Side-chain replacements in a minibinder against a DUF2249 protein

Target, a DUF2249 domain-containing protein from Aquisalimonas: MAHTVPKSALEHQYTAVLDLRVHDPRERLPLLELTLGALTPGEDLLLVTDAEPERLRGHIHERYAGVYTWEQLESGPVLWRARLLRLSPDNPA

Starting minibinder, 89 residues: MSSFEKFIELIGIFLATGKYSKKISERTEEKLEEIITTLRLIIRKADKKEKKEIKEYIYKTIDFLEKNKGKYFFYGKLKEELKKLLKEV

Folding the sequences together gives this model.
């Protein structure tokens, strides 16, 4: 145990990972929506940002109510990490 | 948007990645991996007609990259990944 794995989120196998720091700001919402739309029920996305993702979270909640869950795994001050899960139609949020 | 239209949009993002300089090395590779993952997911959801259109578009994109060799920093990596995707369509 000489080294601690600092990010348990990376040990989980997500269907997709989006680190928005590497994407042009104008591409971020389209890329997020394209990726979420390609998930099947039960699959998930790890979203990584360098600022509070309040606008993205609001957009997903407003436009896709009951389709995805938003679990905030880490809340700064350096990185924000959230797990977005595609819900099955038989078990909505 | 159809799966084909989503694929085209994402390829545009992919090609923009190829124009960045070497000094974006690790982050640029991460961006490419994330984009390729989403492309694969889109292909998975595409119907037979859309897969045919996507396959044709991949061929055209590879040809475009060959004709523009040297303009895209990750030319080889982009081409390699597109060839892998082609086998999955």

The target site combines a helical face, including Val22, Glu27, Leu31, Leu34 and Ala38, with a strand running from Ala16 to Asp19 and nearby loops. The binder meets it mostly with helix 2, while helix 1 rests against target Glu27 and Leu34. All structures and effects here are computed, not measured, and real binding may differ. Each mutant is made from the best design so far, the incumbent, and compared with it.

I13S+L41K replaces binder Ile13, which lies against target Glu27, and Leu41, which lies against target Thr15. Of the two designs, the incumbent is by far the better predicted binder. The mutant has no reliable placement. Both replacements make a nonpolar contact polar, and either could be responsible.

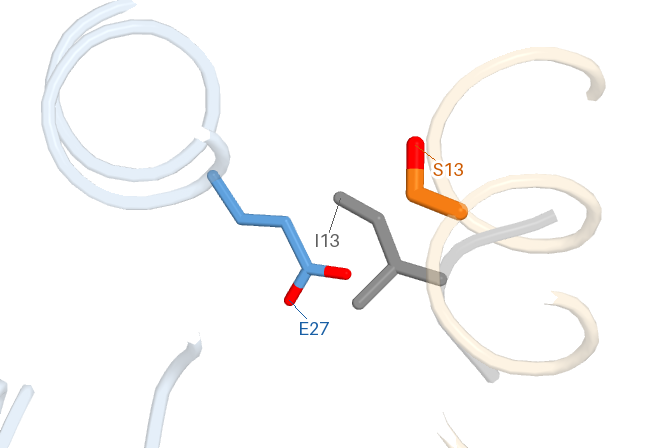
I13S near target Glu27, overlaid on the incumbent's pose, with the old side chain gray, the new one orange and target residues blue. These views use one predicted model apiece and draw its polar contacts as dashes; only those that persist from model to model count as bonds in the text.

E9Q+I13F changes binder Glu9, which rests on target Leu34, and Ile13, beside target Glu27. For predicted binding, the pair is very harmful. No dependable complex emerges. The phenyl ring may be too bulky, although the lost charge at position 9 could also matter.

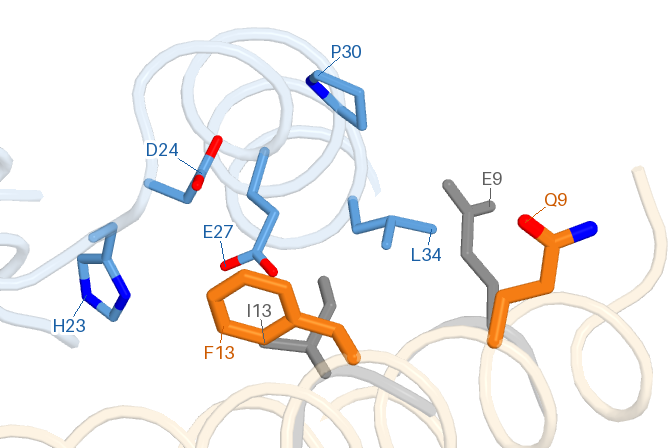
E9Q+I13F overlaid on the incumbent's pose, with target His23, Asp24, Glu27, Pro30 and Leu34.

K6Y+K31R alters binder Lys6, against target Leu34, and Lys31, which lies along target Val22 and His23 and forms a salt bridge with target Glu27. Computed for this mutant: much weaker binding. Its position on the target is uncertain. Arginine keeps the positive charge, making the aromatic ring at position 6 the more drastic change.

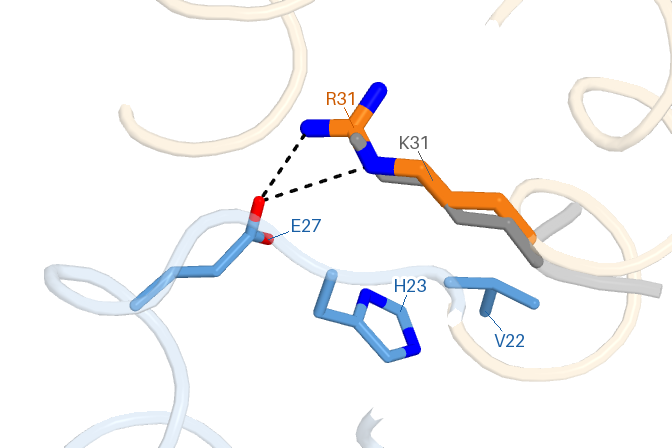
K31R with target Val22, His23 and Glu27.

R27M+L41H removes binder Arg27, which pairs with target Asp19 and touches Val22 but sits near the like-charged Arg21. It also replaces Leu41, against target Thr15. The incumbent is predicted to bind far better, and the mutant finds no settled pose. Methionine cannot form the salt bridge and histidine is more polar than leucine, but their effects cannot be separated.

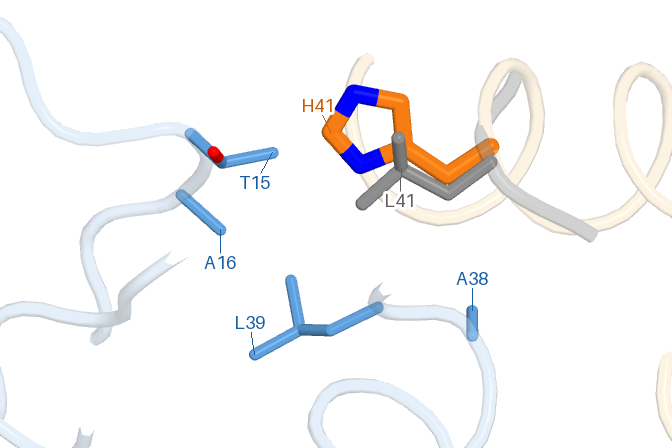
L41H overlaid on the incumbent's pose, with target Thr15, Ala16, Ala38 and Leu39.

K6D+K31R returns to binder Lys6, on target Leu34, and Lys31, by target Val22, His23 and Glu27. For modelled binding, the pair is beneficial, and it becomes the incumbent. Asp6 and Arg31 keep those contacts. Binder Tyr20 gains a contact with target Arg26, while Lys45 loses its hydrogen bond to the target Leu39 backbone. Comparison with K6Y+K31R shows that aspartate suits position 6 far better than tyrosine, perhaps because it is small and a negative charge is favorable near the start of a helix. Which replacement supplies the gain over the lysines remains open.

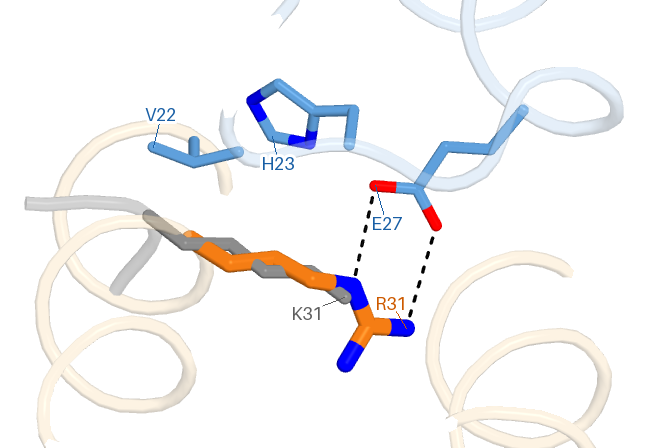
K31R beside target Val22, His23 and Glu27.

R31K+R44L restores lysine at the binder's salt bridge to target Glu27. It also replaces Arg44, which hydrogen-bonds to the target Ala38 backbone and pairs with Glu43. Computed for this mutant: much weaker binding, with no trustworthy pose. Leucine can make neither polar interaction, a plausible cause, though the lysine may contribute.

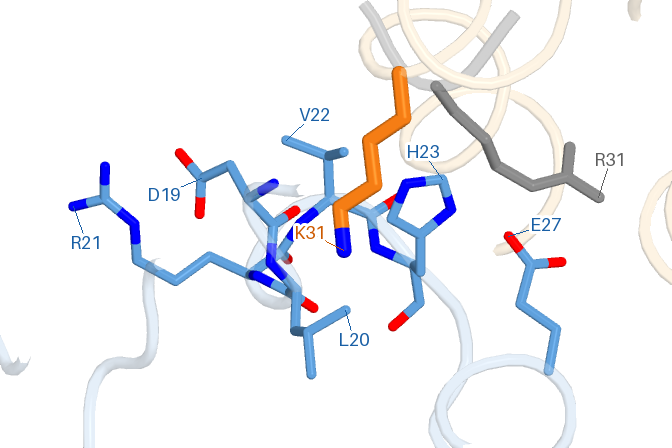
R31K overlaid on the incumbent's pose, with target Asp19 through His23 and Glu27.

R44I changes only binder Arg44, the partner of target Ala38 and Glu43. Of the two, the incumbent is much the better modelled binder. The mutant cannot be placed reliably, so this replacement alone is enough to undo the predicted complex. The position probably needs a long, positive hydrogen-bond donor, which would also explain the result with leucine.

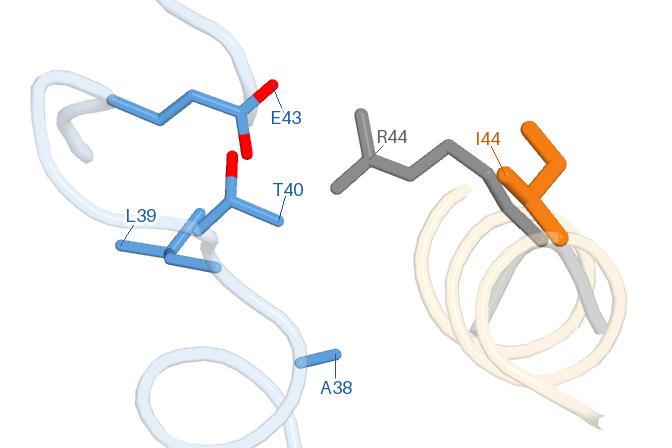
R44I overlaid on the incumbent's pose, with target Ala38, Leu39, Thr40 and Glu43.

E9I puts a branched hydrocarbon in place of binder Glu9, against target Leu34. For predicted binding, it is essentially inconsequential, and Glu9 stays. Ile9 only grazes Leu34, so its extra hydrophobicity apparently buys little.

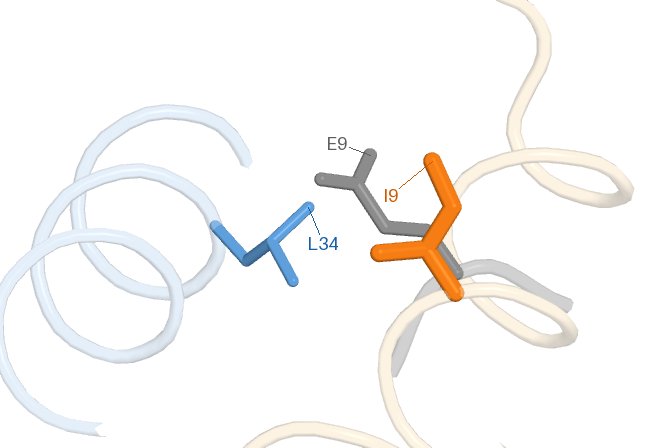
E9I with target Leu34.

R27L replaces binder Arg27, which in this incumbent only brushes target Arg21 and Val22. Computed for R27L: much weaker binding. Leu27 makes no lasting contact and the binder shifts. Its Asp6, Glu9 and Leu10 leave target Leu34, while new contacts appear, including a salt bridge from binder Glu30 to target Arg81. The faint original contacts do not explain so large an effect; a nonpolar residue may be ill suited to this charged edge.

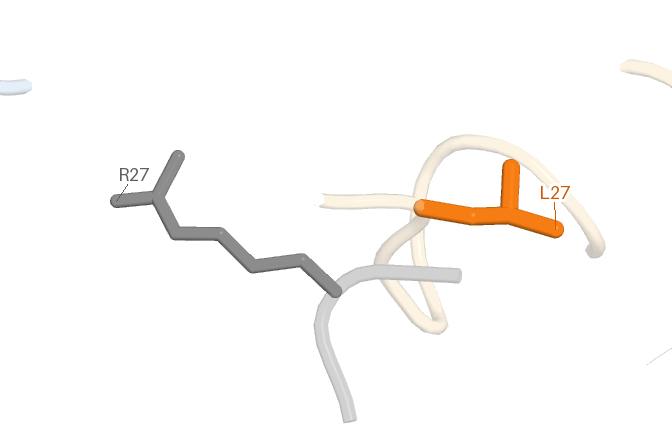
R27L with the incumbent laid onto the mutant's pose and no target residue near enough to draw.

I35V trims a methylene from binder Ile35, which sits against target His23 and Leu31. The mutant is the better predicted binder of the two and becomes the incumbent. Val35 touches target His23, Glu27 and Leu31 only lightly, while binder Thr38 now reaches Leu31. Contacts from binder Thr17 to target Glu27 and from binder Glu30 to target Val22 are reduced. The smaller side chain may let helix 2 seat more comfortably.

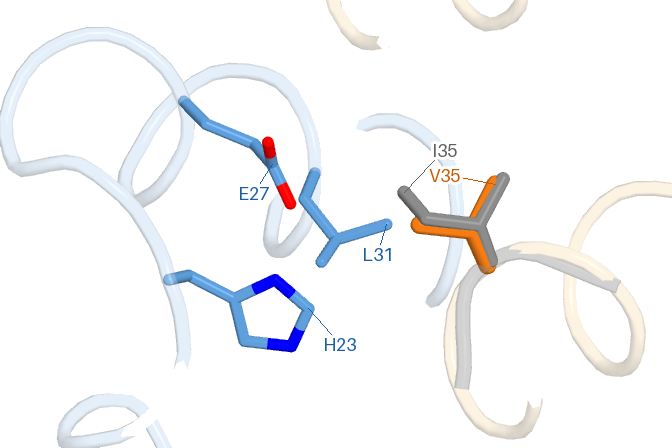
I35V with target His23, Glu27 and Leu31.

T17W+I24Q changes binder Thr17, which touches target Asp24 and hydrogen-bonds to target Glu27, and Ile24, a loop residue without a stable target contact. For modelled binding, the pair is harmful. Neither new residue holds onto the target. Binder Tyr20 and Glu30 pick up contacts, but Leu10 and Thr38 lose target Leu31. Losing the threonine hydroxyl is a likely cause, though it is not isolated.

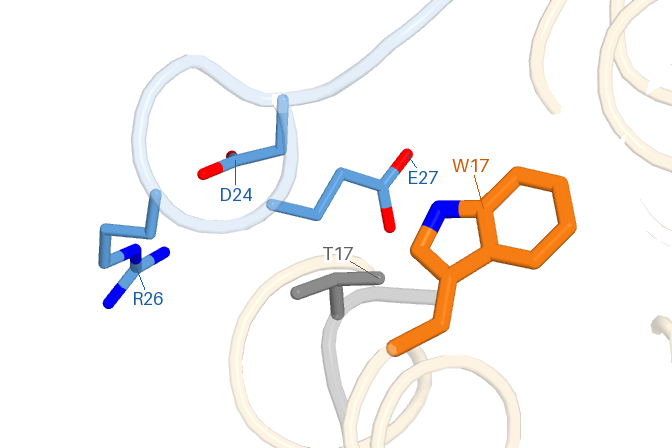
T17W with target Asp24, Arg26 and Glu27.

D6E+L10M lengthens binder Asp6, on target Leu34, and replaces Leu10, which lies against target Leu31 and Leu34. Computed for this mutant: much weaker binding, without a well-defined pose. Both changes are conservative, so this leucine patch may be sensitive to side-chain shape and length.

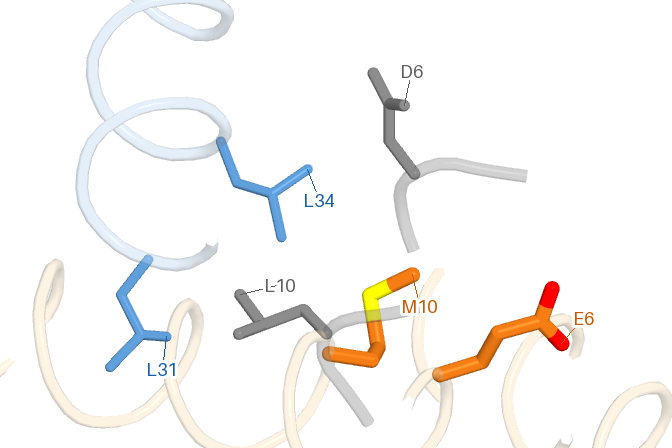
D6E+L10M with target Leu31 and Leu34.

E9Q+R27K alters binder Glu9, on target Leu34, and Arg27, which in this incumbent again pairs with target Asp19 and touches Val22, close to Arg21. Of the two, the incumbent is predicted to bind better. Gln9 keeps its contact, but Lys27 loses the salt bridge and only skims Val22, and binder Thr38 loses target Leu31. Lysine may retain the cost of a positive charge near Arg21 without the compensating ion pair, although Gln9 could share the blame.

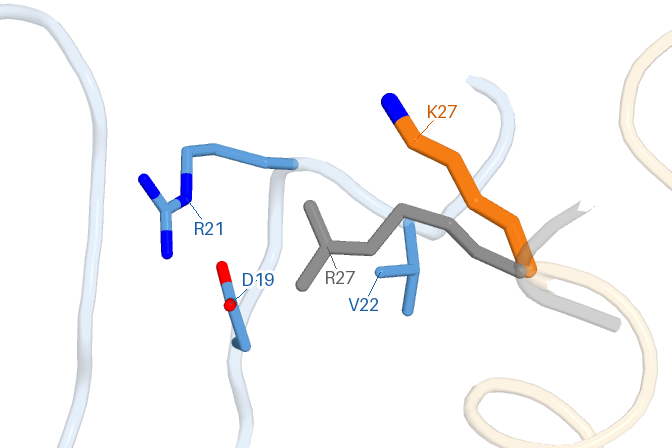
R27K with target Asp19, Arg21 and Val22.

R27E+L32T reverses the charge of binder Arg27, beside target Asp19, Arg21 and Val22, and replaces Leu32, which has no persistent target contact. For predicted binding, the pair is beneficial, and it becomes the incumbent. Binder Glu27 touches target Val22, as Glu30 now does, and binder Val35 settles against target Leu31. Thr32 stays off the target. The Asp19 salt bridge is evidently dispensable here. Relief of repulsion from Arg21 by a residue that, unlike leucine or methionine, remains charged could explain the gain, but so could an indirect effect of Thr32.

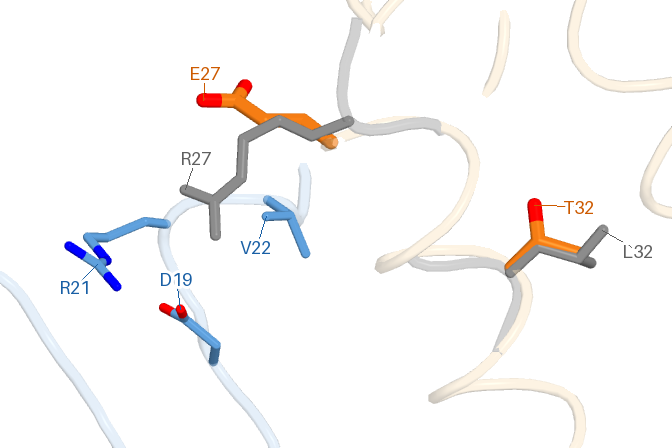
R27E+L32T with target Asp19, Arg21 and Val22.

E9L+R31K changes binder Glu9, on target Leu34, and Arg31, which lies along target Val22 and His23 and pairs with target Glu27. Computed for this mutant: weaker binding. Both new residues keep those contacts, but binder Val35 loses target Leu31. The near-neutral result for E9I suggests that arginine's broader charged group matters, though leucine need not behave like isoleucine.

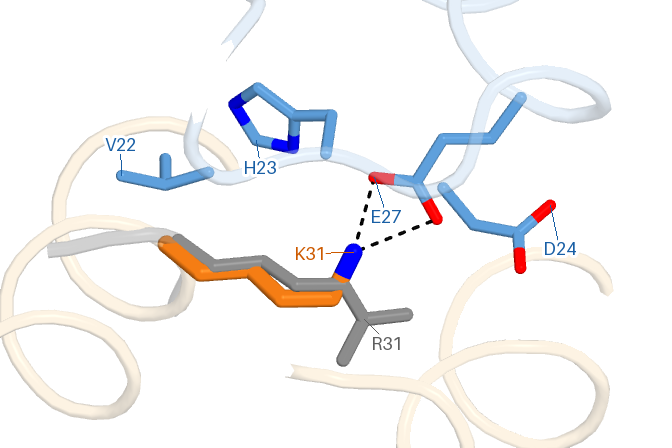
R31K with target Val22, His23, Asp24 and Glu27.

Y20W+L41F enlarges binder Tyr20, against target Arg26, and Leu41, against target Thr15. The incumbent is by far the better modelled binder, and the mutant has no convincing placement. Either larger ring could crowd the interface.

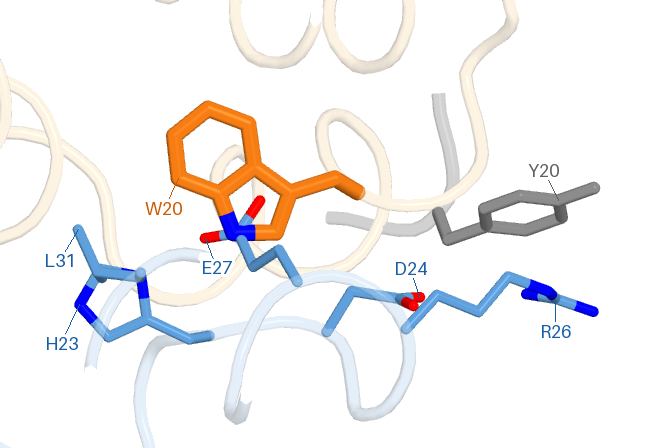
Y20W overlaid on the incumbent's pose, with target His23, Asp24, Arg26, Glu27 and Leu31.

D6N removes the charge from binder Asp6, on target Leu34. For predicted binding, it makes little difference, and Asp6 stays. Asn6 keeps the contact, suggesting that a short polar side chain matters more here than negative charge.

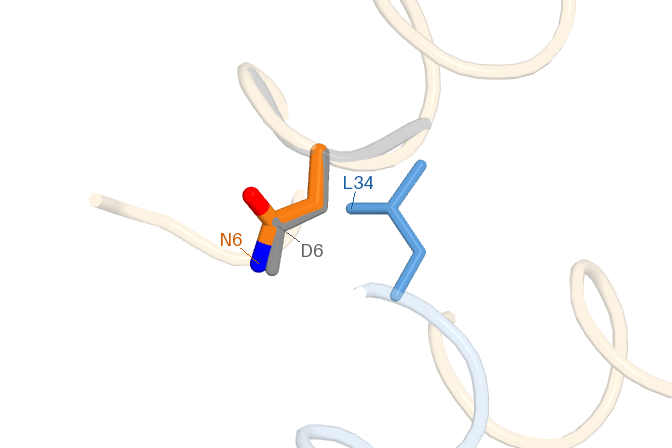
D6N with target Leu34.

Y20L+R31N replaces binder Tyr20, on target Arg26, and Arg31, the partner of target Val22, His23 and Glu27. Computed for this mutant: much weaker binding, with the pose left unresolved. Asparagine is short and cannot form the salt bridge, while leucine offers Arg26 no aromatic face. Either loss could account for it.

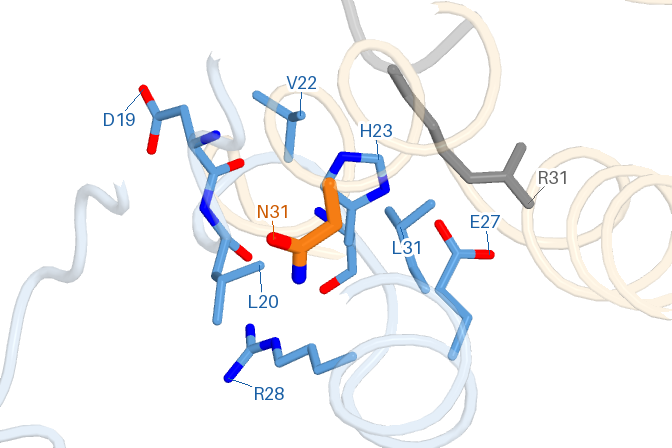
R31N overlaid on the incumbent's pose, with target residues including Val22, His23 and Glu27.

E9D+F14Y shortens binder Glu9, on target Leu34, and adds a hydroxyl to Phe14, which just reaches target Glu27. Of the two, the incumbent is predicted to bind far better. Neither new residue keeps a target contact, and the binder moves. Its Leu10 leaves target Leu34 and its Ile13 leaves target Glu27 and Pro30, while its Glu27 and Glu30 pair with target Arg21. The new salt bridges apparently cannot make up for the lost helix 1 packing; which replacement triggers the move is unclear.

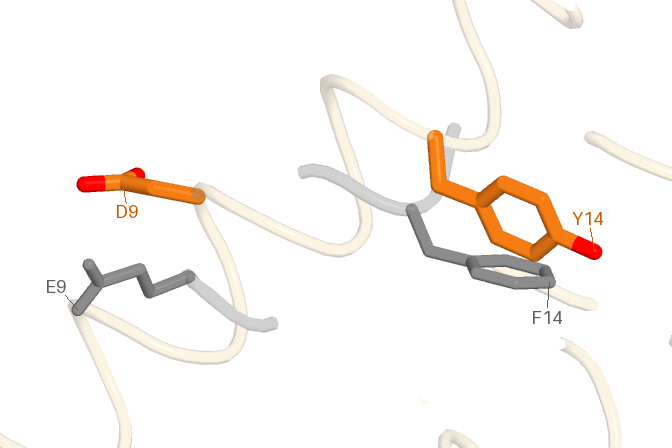
E9D+F14Y with the incumbent laid onto the mutant's pose and no target residue near enough to draw.

The best design overall carries K6D+R27E+K31R+L32T+I35V. It is predicted to bind far better than the start, with a confidently modelled interface.

Final sequence: MSSFEDFIELIGIFLATGKYSKKISEETEERTEEVITTLRLIIRKADKKEKKEIKEYIYKTIDFLEKNKGKYFFYGKLKEELKKLLKEV

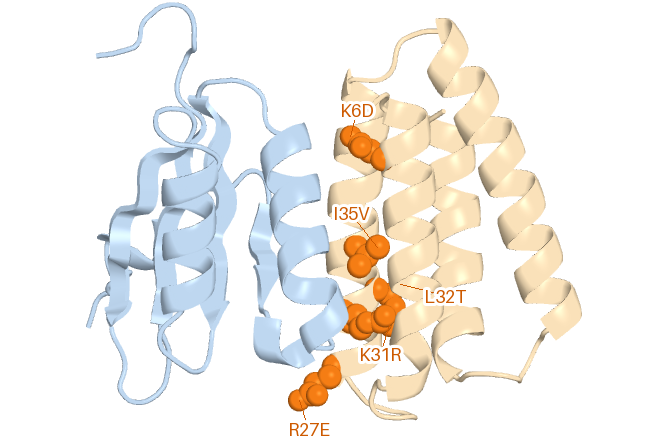
The final complex, target pale blue and binder pale orange, with side chains changed from the start as orange spheres.

For this target, the predictions favor a helix 2 held by polar contacts. Binder Arg44 engages the target Ala38 backbone and Glu43, and Arg31 pairs with target Glu27. Binder Glu34 hydrogen-bonds to target His23 and the Asp19 backbone, Thr38 to target Thr35, and Lys45 to the target Gly37 backbone, though these three are never varied. Valine is preferred to isoleucine at binder position 35, against target Leu31, and glutamate at 27, tested together with Thr32, suits the edge by target Val22.

On helix 1, they favor a short polar residue at binder position 6, Leu10 on target Leu31 and Leu34, Ile13 on target Glu27 and Pro30, a hydroxyl at 17 for target Glu27, and Tyr20 against target Arg26. Position 9 tolerates isoleucine without benefit. The clearest things to avoid are aliphatic replacements of the charged residues at 27 and 44, and tyrosine at 6. Larger rings at 13, 17 and 20, and any of the tested replacements of Leu41 beside target Thr15, are also disfavored, though only on the evidence of paired changes.